The site on this target poses a mixed chemical problem. An exposed strand edge offers backbone groups that need hydrogen-bonding partners, while around it lie greasy leucine, valine and alanine side chains, broken up by threonines, serines and positive charges. A binder has to cover the grease without stranding the polar groups. The target is a DUF5615 domain-containing protein from Cyanophyceae, and the binder is a 94-residue minibinder. Every structure here is a computed model, so each effect on binding is a forecast, not a measurement.

Target sequence: MSSLRLLADVHISPLTVAALRSQGYDIVRTTDLLPATAADAEILELARVEGKVVLTQDLDFSMLVALSN

Starting binder sequence: RRISEEEYIRILERVGIAVVWGEDGRLRPLTLGAEGYRELREERSERAEELIELLRDAAEAVLEEAEDEEELDEEVLERLRQAIVAAVLAWIAQ

A model of the two together, with the target as the first chain:
């Protein structure tokens, strides 16, 4: 049983989201919580404050994480 | 059969996912690709080695079921992505 709460950004395939959800993960898309134009910083703040695990295909996210810590 | 390290790295590059989570008020990034794999290998910790093994096992299991010759079509790639992401999530949850 997973306690992780997942947040998929707009680039994660709907097939991937559906597969993870079918495995029992609590997963939502960023557009369910934030506008599609939301800044990456807002997404990362959800991960920091609410303990969500972010899935993204933006491989430069590691630089943004460094700036947000 | 066991895939080579070079094949494994190419698969991670094709998967192209990054995972970021919060721990102790900080963000922890993990990129599924050549750079992320190199960082894990350079860490030389039991936890990092455990992740490397989990990812390889996930990839090999998908490839064994696919019985493909050598091409990664989009269907196989999506199955790889799902299995690899699930392995990372299980590892984070430990």
């Amino acid at each position: 049983m997973s306690s992780l709460r997942l947040l998929a950004d707009v680039h994660i395939s709907p097939l991937t989201v559906a597969a993870l959800r079918s495995q029992g993960y609590d997963i939502v898309r960023t557009t369910d919580l934030l506008p599609a134009t939301a800044a990456d910083a807002e997404i990362l703040e959800l991960a920091r404050v609410e303990g969500k695990v972010v899935l993204t295909q933006d491989l430069d996210f590691s630089m943004l994480v460094a700036l947000s810590n | 059969r066991r895939i080579s390290e070079e094949e494994y790295i190419r698969i991670l590059e094709r998967v192209g996912i990054a995972v970021v989570w919060g721990e102790d008020g900080r963000l922890r990034p993990l990129t599924l690709g050549a750079e992320g794999y190199r960082e894990l290998r350079e860490e030389r910790s039991e936890r990092a080695e455990e992740l490397i093994e989990l990812l390889r096992d996930a990839a090999e299991a998908v490839l064994e079921e696919a019985e493909d010759e050598e091409e990664l079509d989009e269907e196989v790639l999506e199955r790889l992505r799902q299995a690899i992401v699930a392995a990372v999530l299980a590892w984070i949850a430990q």

In the starting model, binder strand 1 (A18, V20) pairs with target V54 and T56. Strand 2 lays L27 near target L44 and V65, and helix 4 runs from E78, by target T16, to L89 and A93, by target L4. This design is the first baseline.

## W21, L27 and R81

What happens with W21->I in strand 1, L27->W in strand 2 and R81->N in helix 4?

Prediction: the mutant is far less likely to bind, by the model, and the baseline stays. In the baseline, W21 covers target V53, L27 covers L44, A47, R48 and V65, and R81 only grazes T16 and Q57. The mutant gets no reliable placement, so its contacts cannot be read and no single swap can be blamed.

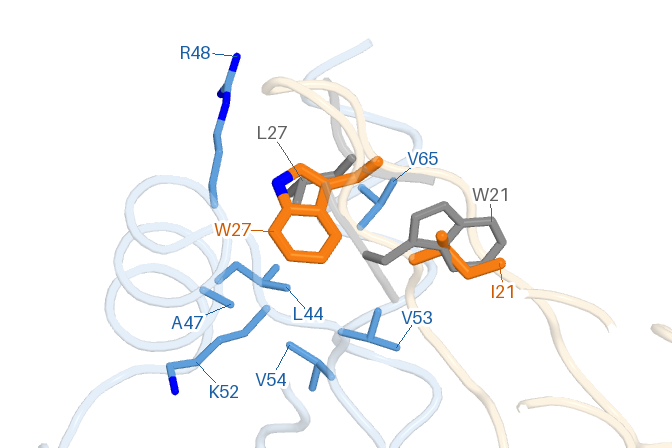
Close-up of L27->W and W21->I, with target residues including L44, R48, V53 and V65. These views use one predicted model apiece and draw its polar contacts as dashes; the text follows the consensus of the predictions, so the two can differ.

## E78 and L89

What do two helix 4 swaps do, E78->L and L89->W?

Prediction: the effect is strongly negative, and the baseline stays. E78 hydrogen-bonds to target T16, through both its side chain and its backbone, and rests on L15. L89 fills a greasy patch of L4, L6, L20 and Y25. The mutant's pose is not trustworthy; one possible reason is that leucine at 78 cannot hydrogen-bond to T16 through its side chain.

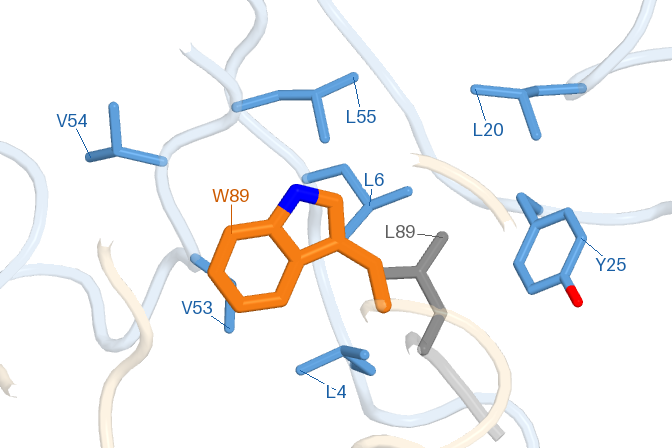
Close-up of L89->W, with target residues including L4, L6, L20 and Y25.

## T31, E78 and L89

And T31->I in strand 2, together with E78->R and L89->M in helix 4?

Prediction: this mutant comes out far behind, and the baseline stays. R78 loses both hydrogen bonds to target T16 and only grazes L15. M89 keeps L4, L6 and Y25 but trades L20 for V53, I31 moves from L59 to S62, and the binder's P29 leaves S62. The lost hydrogen bonds may matter most, though the swaps are not separated.

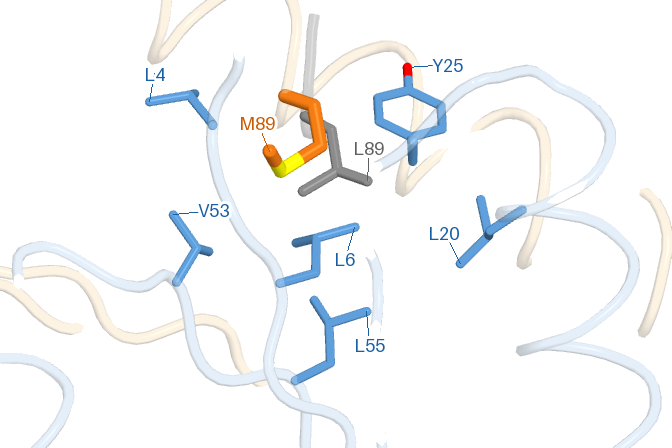
Close-up of L89->M, with target residues including L4, L6, L20, Y25 and V53.

## V20, R81 and A93

What if three larger aromatics arrive at once: V20->Y in strand 1, R81->Y and A93->F in helix 4?

Prediction: the swaps are expected to impair binding severely, and the baseline stays. Yet contacts mostly grow. Y20 keeps its strand pairing with target V54 and adds a side-chain hydrogen bond to the backbone of S62; Y81 reaches I12, T16 and Q57; F93 touches L4 and V53. Elsewhere, E78 gains S13 but loses the T16 backbone, and I92 leaves L4. These contacts do not explain so large a drop.

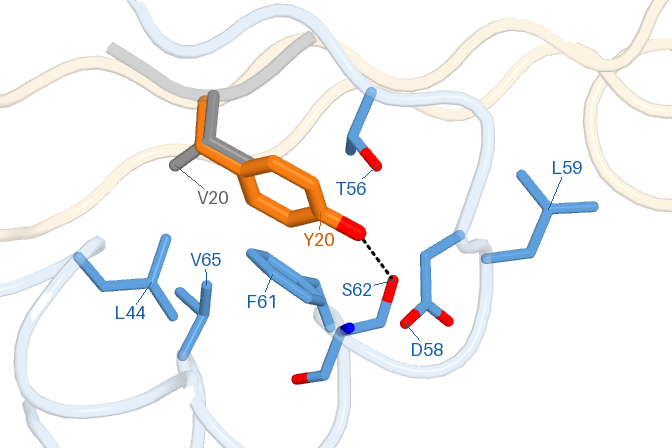
Close-up of V20->Y, with target residues including L44, F61, S62 and V65.

## I17, A18 and I92

How does the baseline take I17->V in the loop before strand 1, A18->I in that strand, and I92->T near the end of helix 4?

Prediction: the mutant is predicted to destabilize the complex by a wide margin, and the baseline stays. V17 gives up target I12, and T92 only brushes L4. I18 keeps its backbone pairing with T56 and adds T56, D58 and L59, but V20 loses L44, L27 loses A47 and G25 loses its hydrogen bond to R48. Smaller or more polar side chains at 17 and 92 probably cover the grease less well.

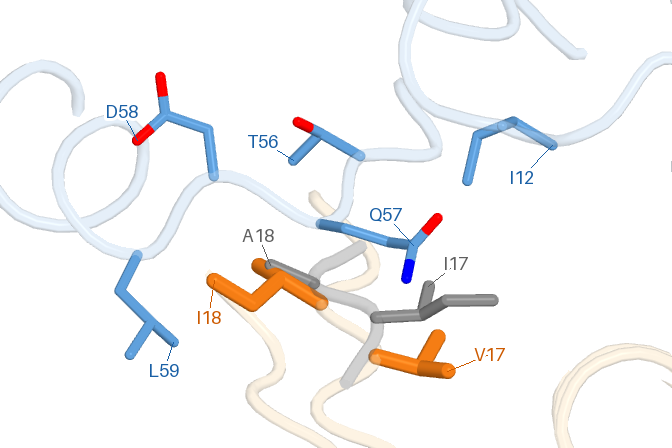
Close-up of A18->I and I17->V, with target residues including I12, T56, D58 and L59.

## L27 and L89

What follows from L27->N in strand 2 and L89->V in helix 4?

Prediction: binding is impaired, by the model, and the baseline stays. N27 keeps target R48 but loses L44, A47, V65 and the backbone hydrogen bond to N69. V89 holds L6 and Y25 while giving up L4 and L20, and I92 gains V53. A polar amide probably suits the greasy ground under position 27 poorly, though the shorter side chain at 89 may share the blame.

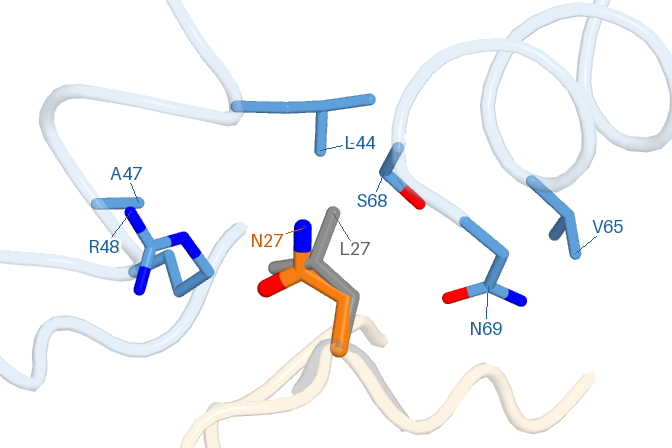
Close-up of L27->N, with target residues including L44, A47, R48, V65 and N69.

## V20 and E49

What does one extra carbon do in V20->I, on strand 1, alongside E49->R in helix 3?

Prediction: the effect is positive, and this mutant becomes the new baseline. I20 keeps target L44, F61 and V65 and the backbone pairing with V54, and now also rests on V54's side chain. T31 gains a hydrogen bond to S62, while L27 loses A47. Position 49 has no lasting contact with the target before or after. The larger greasy side chain may help, but the two swaps are not separated.

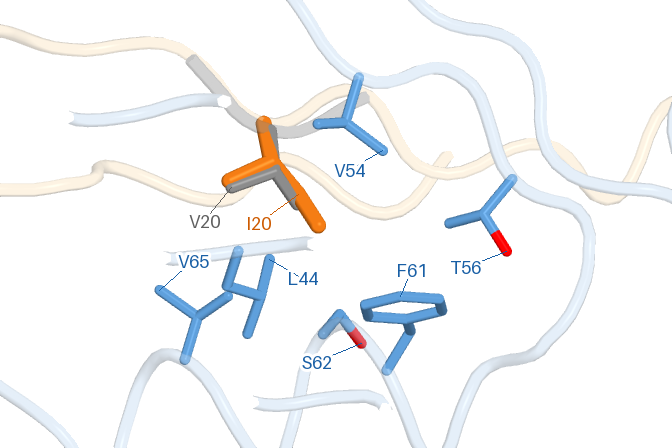
Close-up of V20->I, with target residues including L44, V54, F61 and V65.

## E78, V85 and L89

How do three helix 4 swaps fare together: E78->S, V85->I and L89->S?

Prediction: the mutant comes out behind, and the baseline stays. S78 loses target L15 and both hydrogen bonds to T16, and S89 only grazes L4, L6 and Y25. I85 still covers L20 and L55, and A86 picks up Y25. Small, polar serine likely leaves the patch under 89 poorly covered, with the loss at 78 a second candidate.

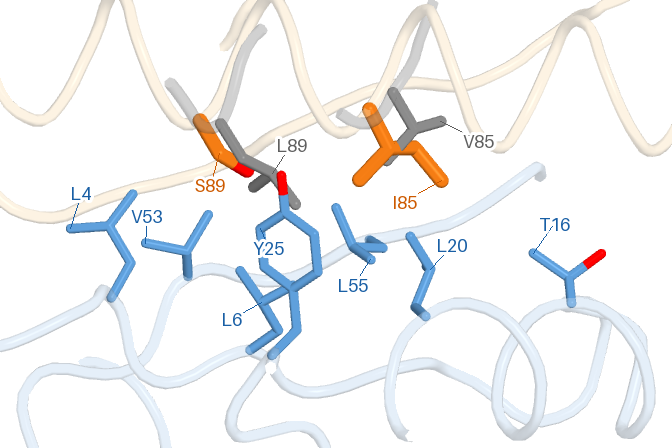
Close-up of L89->S and V85->I, with target residues including L4, L6, L20, Y25 and L55.

## A90 and I92

What happens with A90->G and I92->Y, both late in helix 4?

Prediction: the mutant is far less likely to bind, by the model, and the baseline stays. Y92 still rests on target L4, and position 90 only brushes Y25 either way. The losses lie elsewhere: A93 leaves L4, I20 leaves V54's side chain and P29 leaves S62. Glycine generally loosens helices, which may contribute.

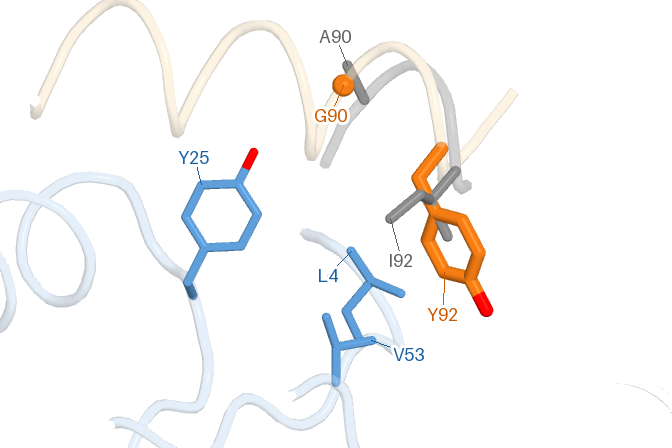
Close-up of I92->Y and A90->G, with target residues L4, Y25 and V53.

## I17, E78 and A93

What do I17->R in the loop, E78->K and A93->S in helix 4 do as a set?

Prediction: a large negative effect, and the baseline stays. I17 rests on target I12 and Q57, E78 hydrogen-bonds to T16, and A93 sits on L4. The mutant has no dependable pose, so its new contacts are unknown. Charged arginine is probably a poor replacement for isoleucine against I12, but the swaps are not separated.

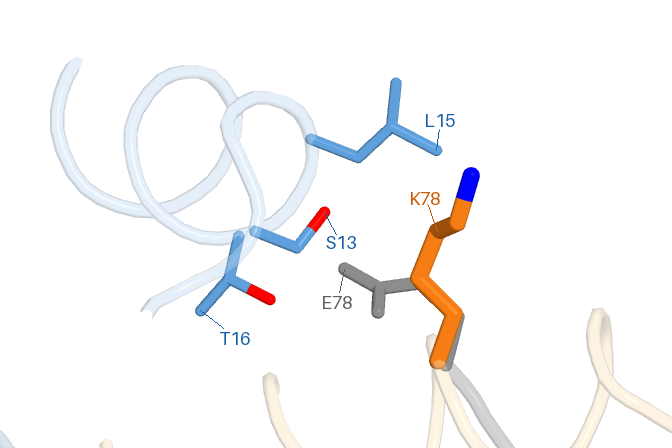
Close-up of E78->K, laid onto the earlier design's pose, with target residues S13, L15 and T16.

## I20, P29 and L89

And I20->V in strand 1, P29->L in strand 2 and L89->E in helix 4?

Prediction: the mutant is predicted to destabilize the complex severely, and the baseline stays. I20 covers target L44, V54, F61 and V65; P29 covers S62 and V65; L89 covers L4, L6 and Y25. No believable pose emerges. Valine at 20 is what the starting design carries, so a likelier suspect is the negative charge placed at the greasy patch under 89.

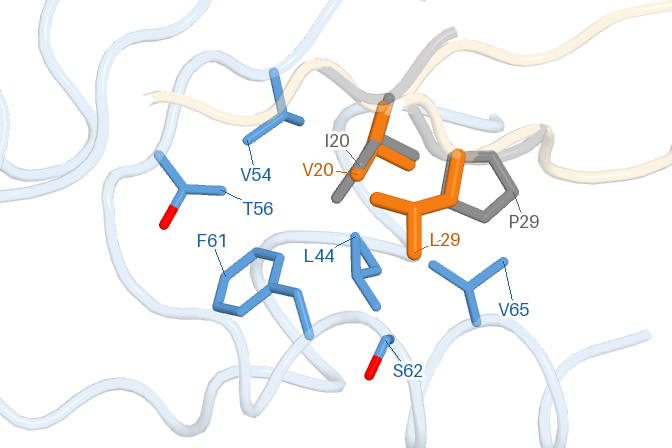
Close-up of I20->V and P29->L, with target residues including L44, V54, F61, S62 and V65.

## G16, R26 and I92

What do larger side chains do in G16->L, in the loop, and R26->W, in strand 2, with I92->M in helix 4?

Prediction: binding is impaired, by the model, and the baseline stays. L16 gains target L59, W26 gains N69, and Q82 gains T16. Against that, M92 trades L4 for V53, A93 leaves L4, I20 leaves V54's side chain and P29 leaves S62. Weaker greasy cover of L4 may outweigh the gains.

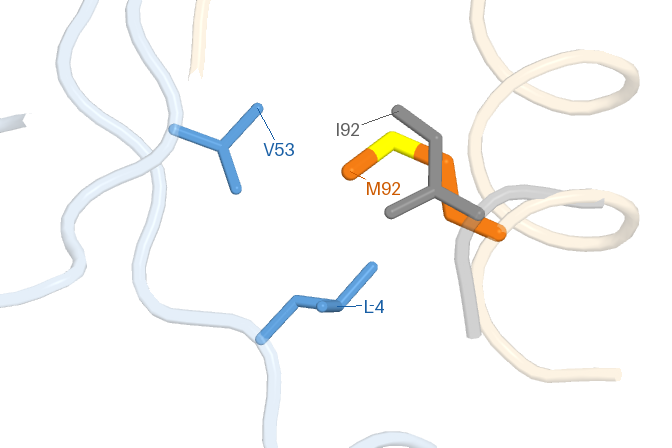
Close-up of I92->M, with target residues L4 and V53.

## R26, V85 and A93

How does the baseline take R26->M in strand 2, with V85->E and A93->I in helix 4?

Prediction: this mutant comes out far behind, and the baseline stays. V85 sits on target L20 and L55, A93 on L4, and R26 only brushes N69. The mutant's placement is unreliable. A plausible reason is the charge of E85, which has a poor match in two leucines.

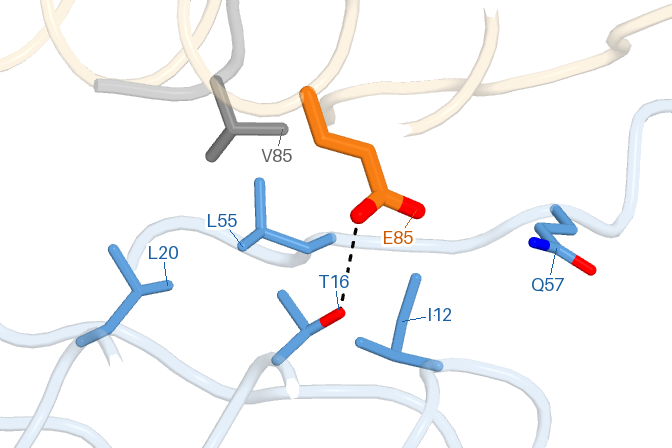
Close-up of V85->E, with target residues including T16, L20 and L55.

## I9 and A90

What do two new acids do, I9->E in helix 1 and A90->E in helix 4?

Prediction: no real change, so the baseline stays. Position 9 has no lasting contact with the target, and position 90 only brushes Y25 before and after. Q82 gains T16. With so little contact at either site, a small effect is unsurprising.

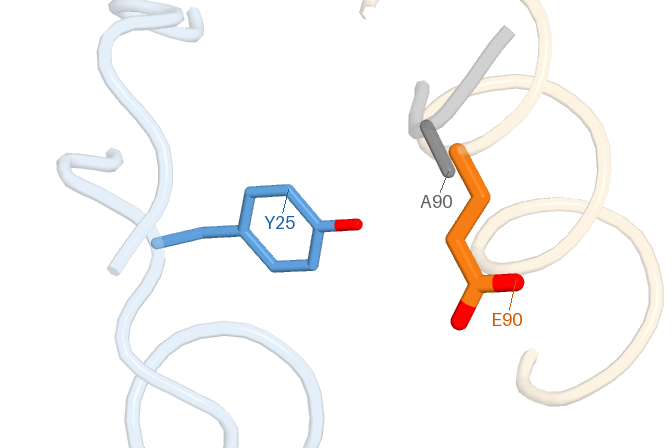
Close-up of A90->E, with target residue Y25.

## L27 and Q82

What if L27->Y in strand 2 joins Q82->D in helix 4?

Prediction: binding is strongly impaired, by the model, and the baseline stays. Y27 keeps target R48 and the backbone hydrogen bond to N69, and its side chain gains hydrogen bonds to the backbones of A47 and K52, but it loses L44. D82 only grazes T16 and A19, and E78 loses its bond to T16's backbone. These mixed changes do not fully explain so large a drop.

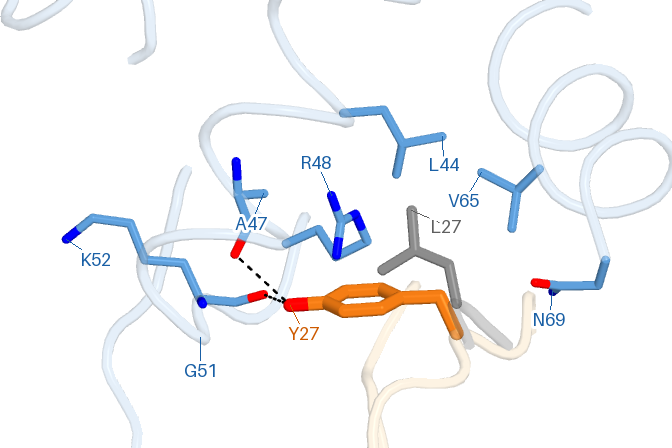
Close-up of L27->Y, with target residues including L44, A47, R48, K52 and N69.

## I17, A18 and Q82

What do I17->L in the loop, A18->V in strand 1 and Q82->D in helix 4 do together?

Prediction: the mutant is about as likely to bind as before, so the baseline stays. L17 drops target I12 and Q57 and only brushes T56. V18 keeps the backbone pairing with T56 and adds T56's side chain and L59, while D82 trades A19 for a hydrogen bond to T16. I20, L27 and T31 each lose a contact. Gains and losses may roughly cancel.

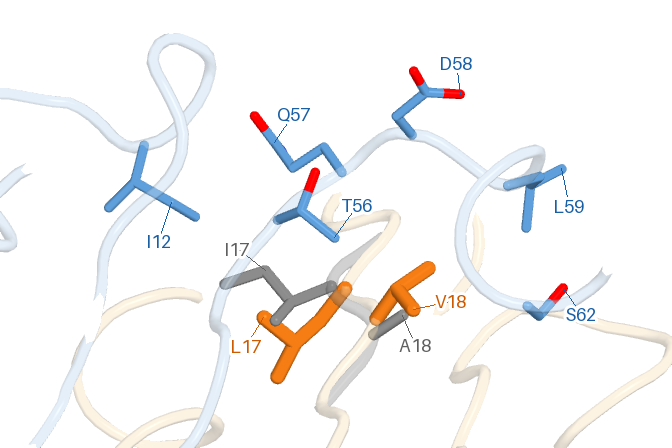
Close-up of A18->V and I17->L, with target residues including I12, T56, Q57 and L59.

## A18, L27 and L77

What happens with A18->Q in strand 1, L27->W in strand 2 and L77->I in helix 4?

Prediction: the mutant comes out ahead and becomes the new baseline. W27 covers target L44, A47, R48 and V65 and keeps the backbone hydrogen bond to N69. Q18 keeps its pairing with T56 and adds contact with T56 and S62. Position 77 has no lasting contact with the target. I20 gives up L44 and V54's side chain, and P29 gives up S62. Tryptophan's broad aromatic surface may help, but credit stays shared.

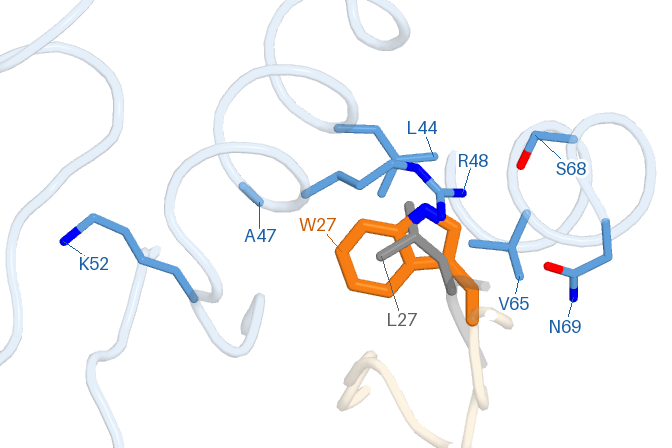
Close-up of L27->W, with target residues including L44, A47, R48, V65 and N69.

## R81 and A90

What do R81->Q and A90->R do in helix 4?

Prediction: the effect is negative, and the baseline stays. Q81 gains a hydrogen bond to target T16 and rests on it, and Q82 gains T16 too, but E78 loses its bond to T16's backbone. R90 still only brushes Y25. Crowding of polar groups around T16 may be one reason; the contacts do not settle it.

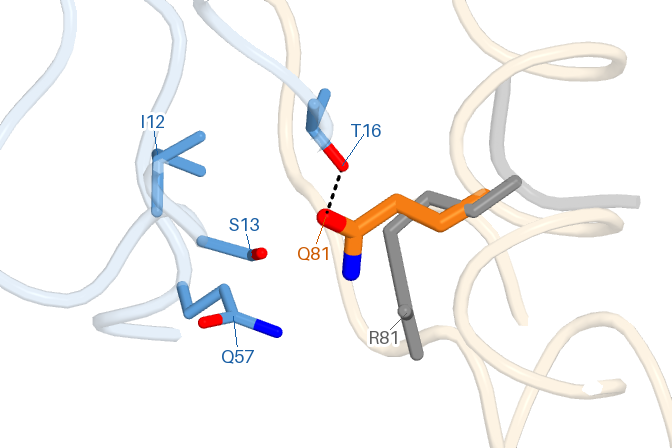
Close-up of R81->Q, with target residues including I12, S13, T16 and Q57.

## What this target wants

The best design overall is the baseline carrying V20->I, E49->R, A18->Q, L27->W and L77->I. It is predicted to bind far better than the start.

Final binder sequence: RRISEEEYIRILERVGIQVIWGEDGRWRPLTLGAEGYRELREERSERARELIELLRDAAEAVLEEAEDEEELDEEVIERLRQAIVAAVLAWIAQ

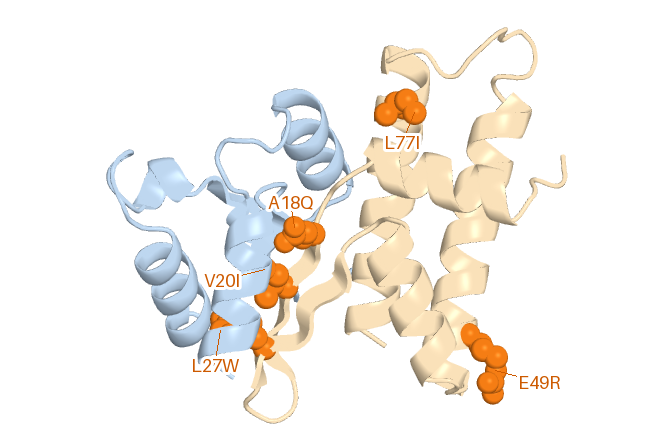
The whole final complex, target pale blue and binder pale orange, with side chains that differ from the start as orange spheres.

The predictions favor a binder strand whose backbone pairs with target V54 and T56. Within it, position 20 favors a branched greasy side chain, with isoleucine in the better design and tyrosine in a much weaker one. Position 18 tolerates variety, and glutamine sits in the best design.

Position 27 favors broad greasy cover of L44, A47, R48 and V65. Tryptophan appears in the best design, but also in a failed early combination, so its partners matter; asparagine and tyrosine both appear in weaker mutants.

On helix 4, keeping E78 beside T16 is favored, since every mutant replacing it falls behind. L89, over L4, L6, L20 and Y25, follows the same pattern, as do I92 and A93 near L4. Position 85 favors a greasy residue against L20 and L55. All these helix swaps came in combinations, so the lessons are leanings, not proofs.

What the predictions advise against is charge or small polar groups over the greasy patches, and the loss of E78's hydrogen bonds. Added contacts alone are no guarantee: several mutants gain them and still fall behind.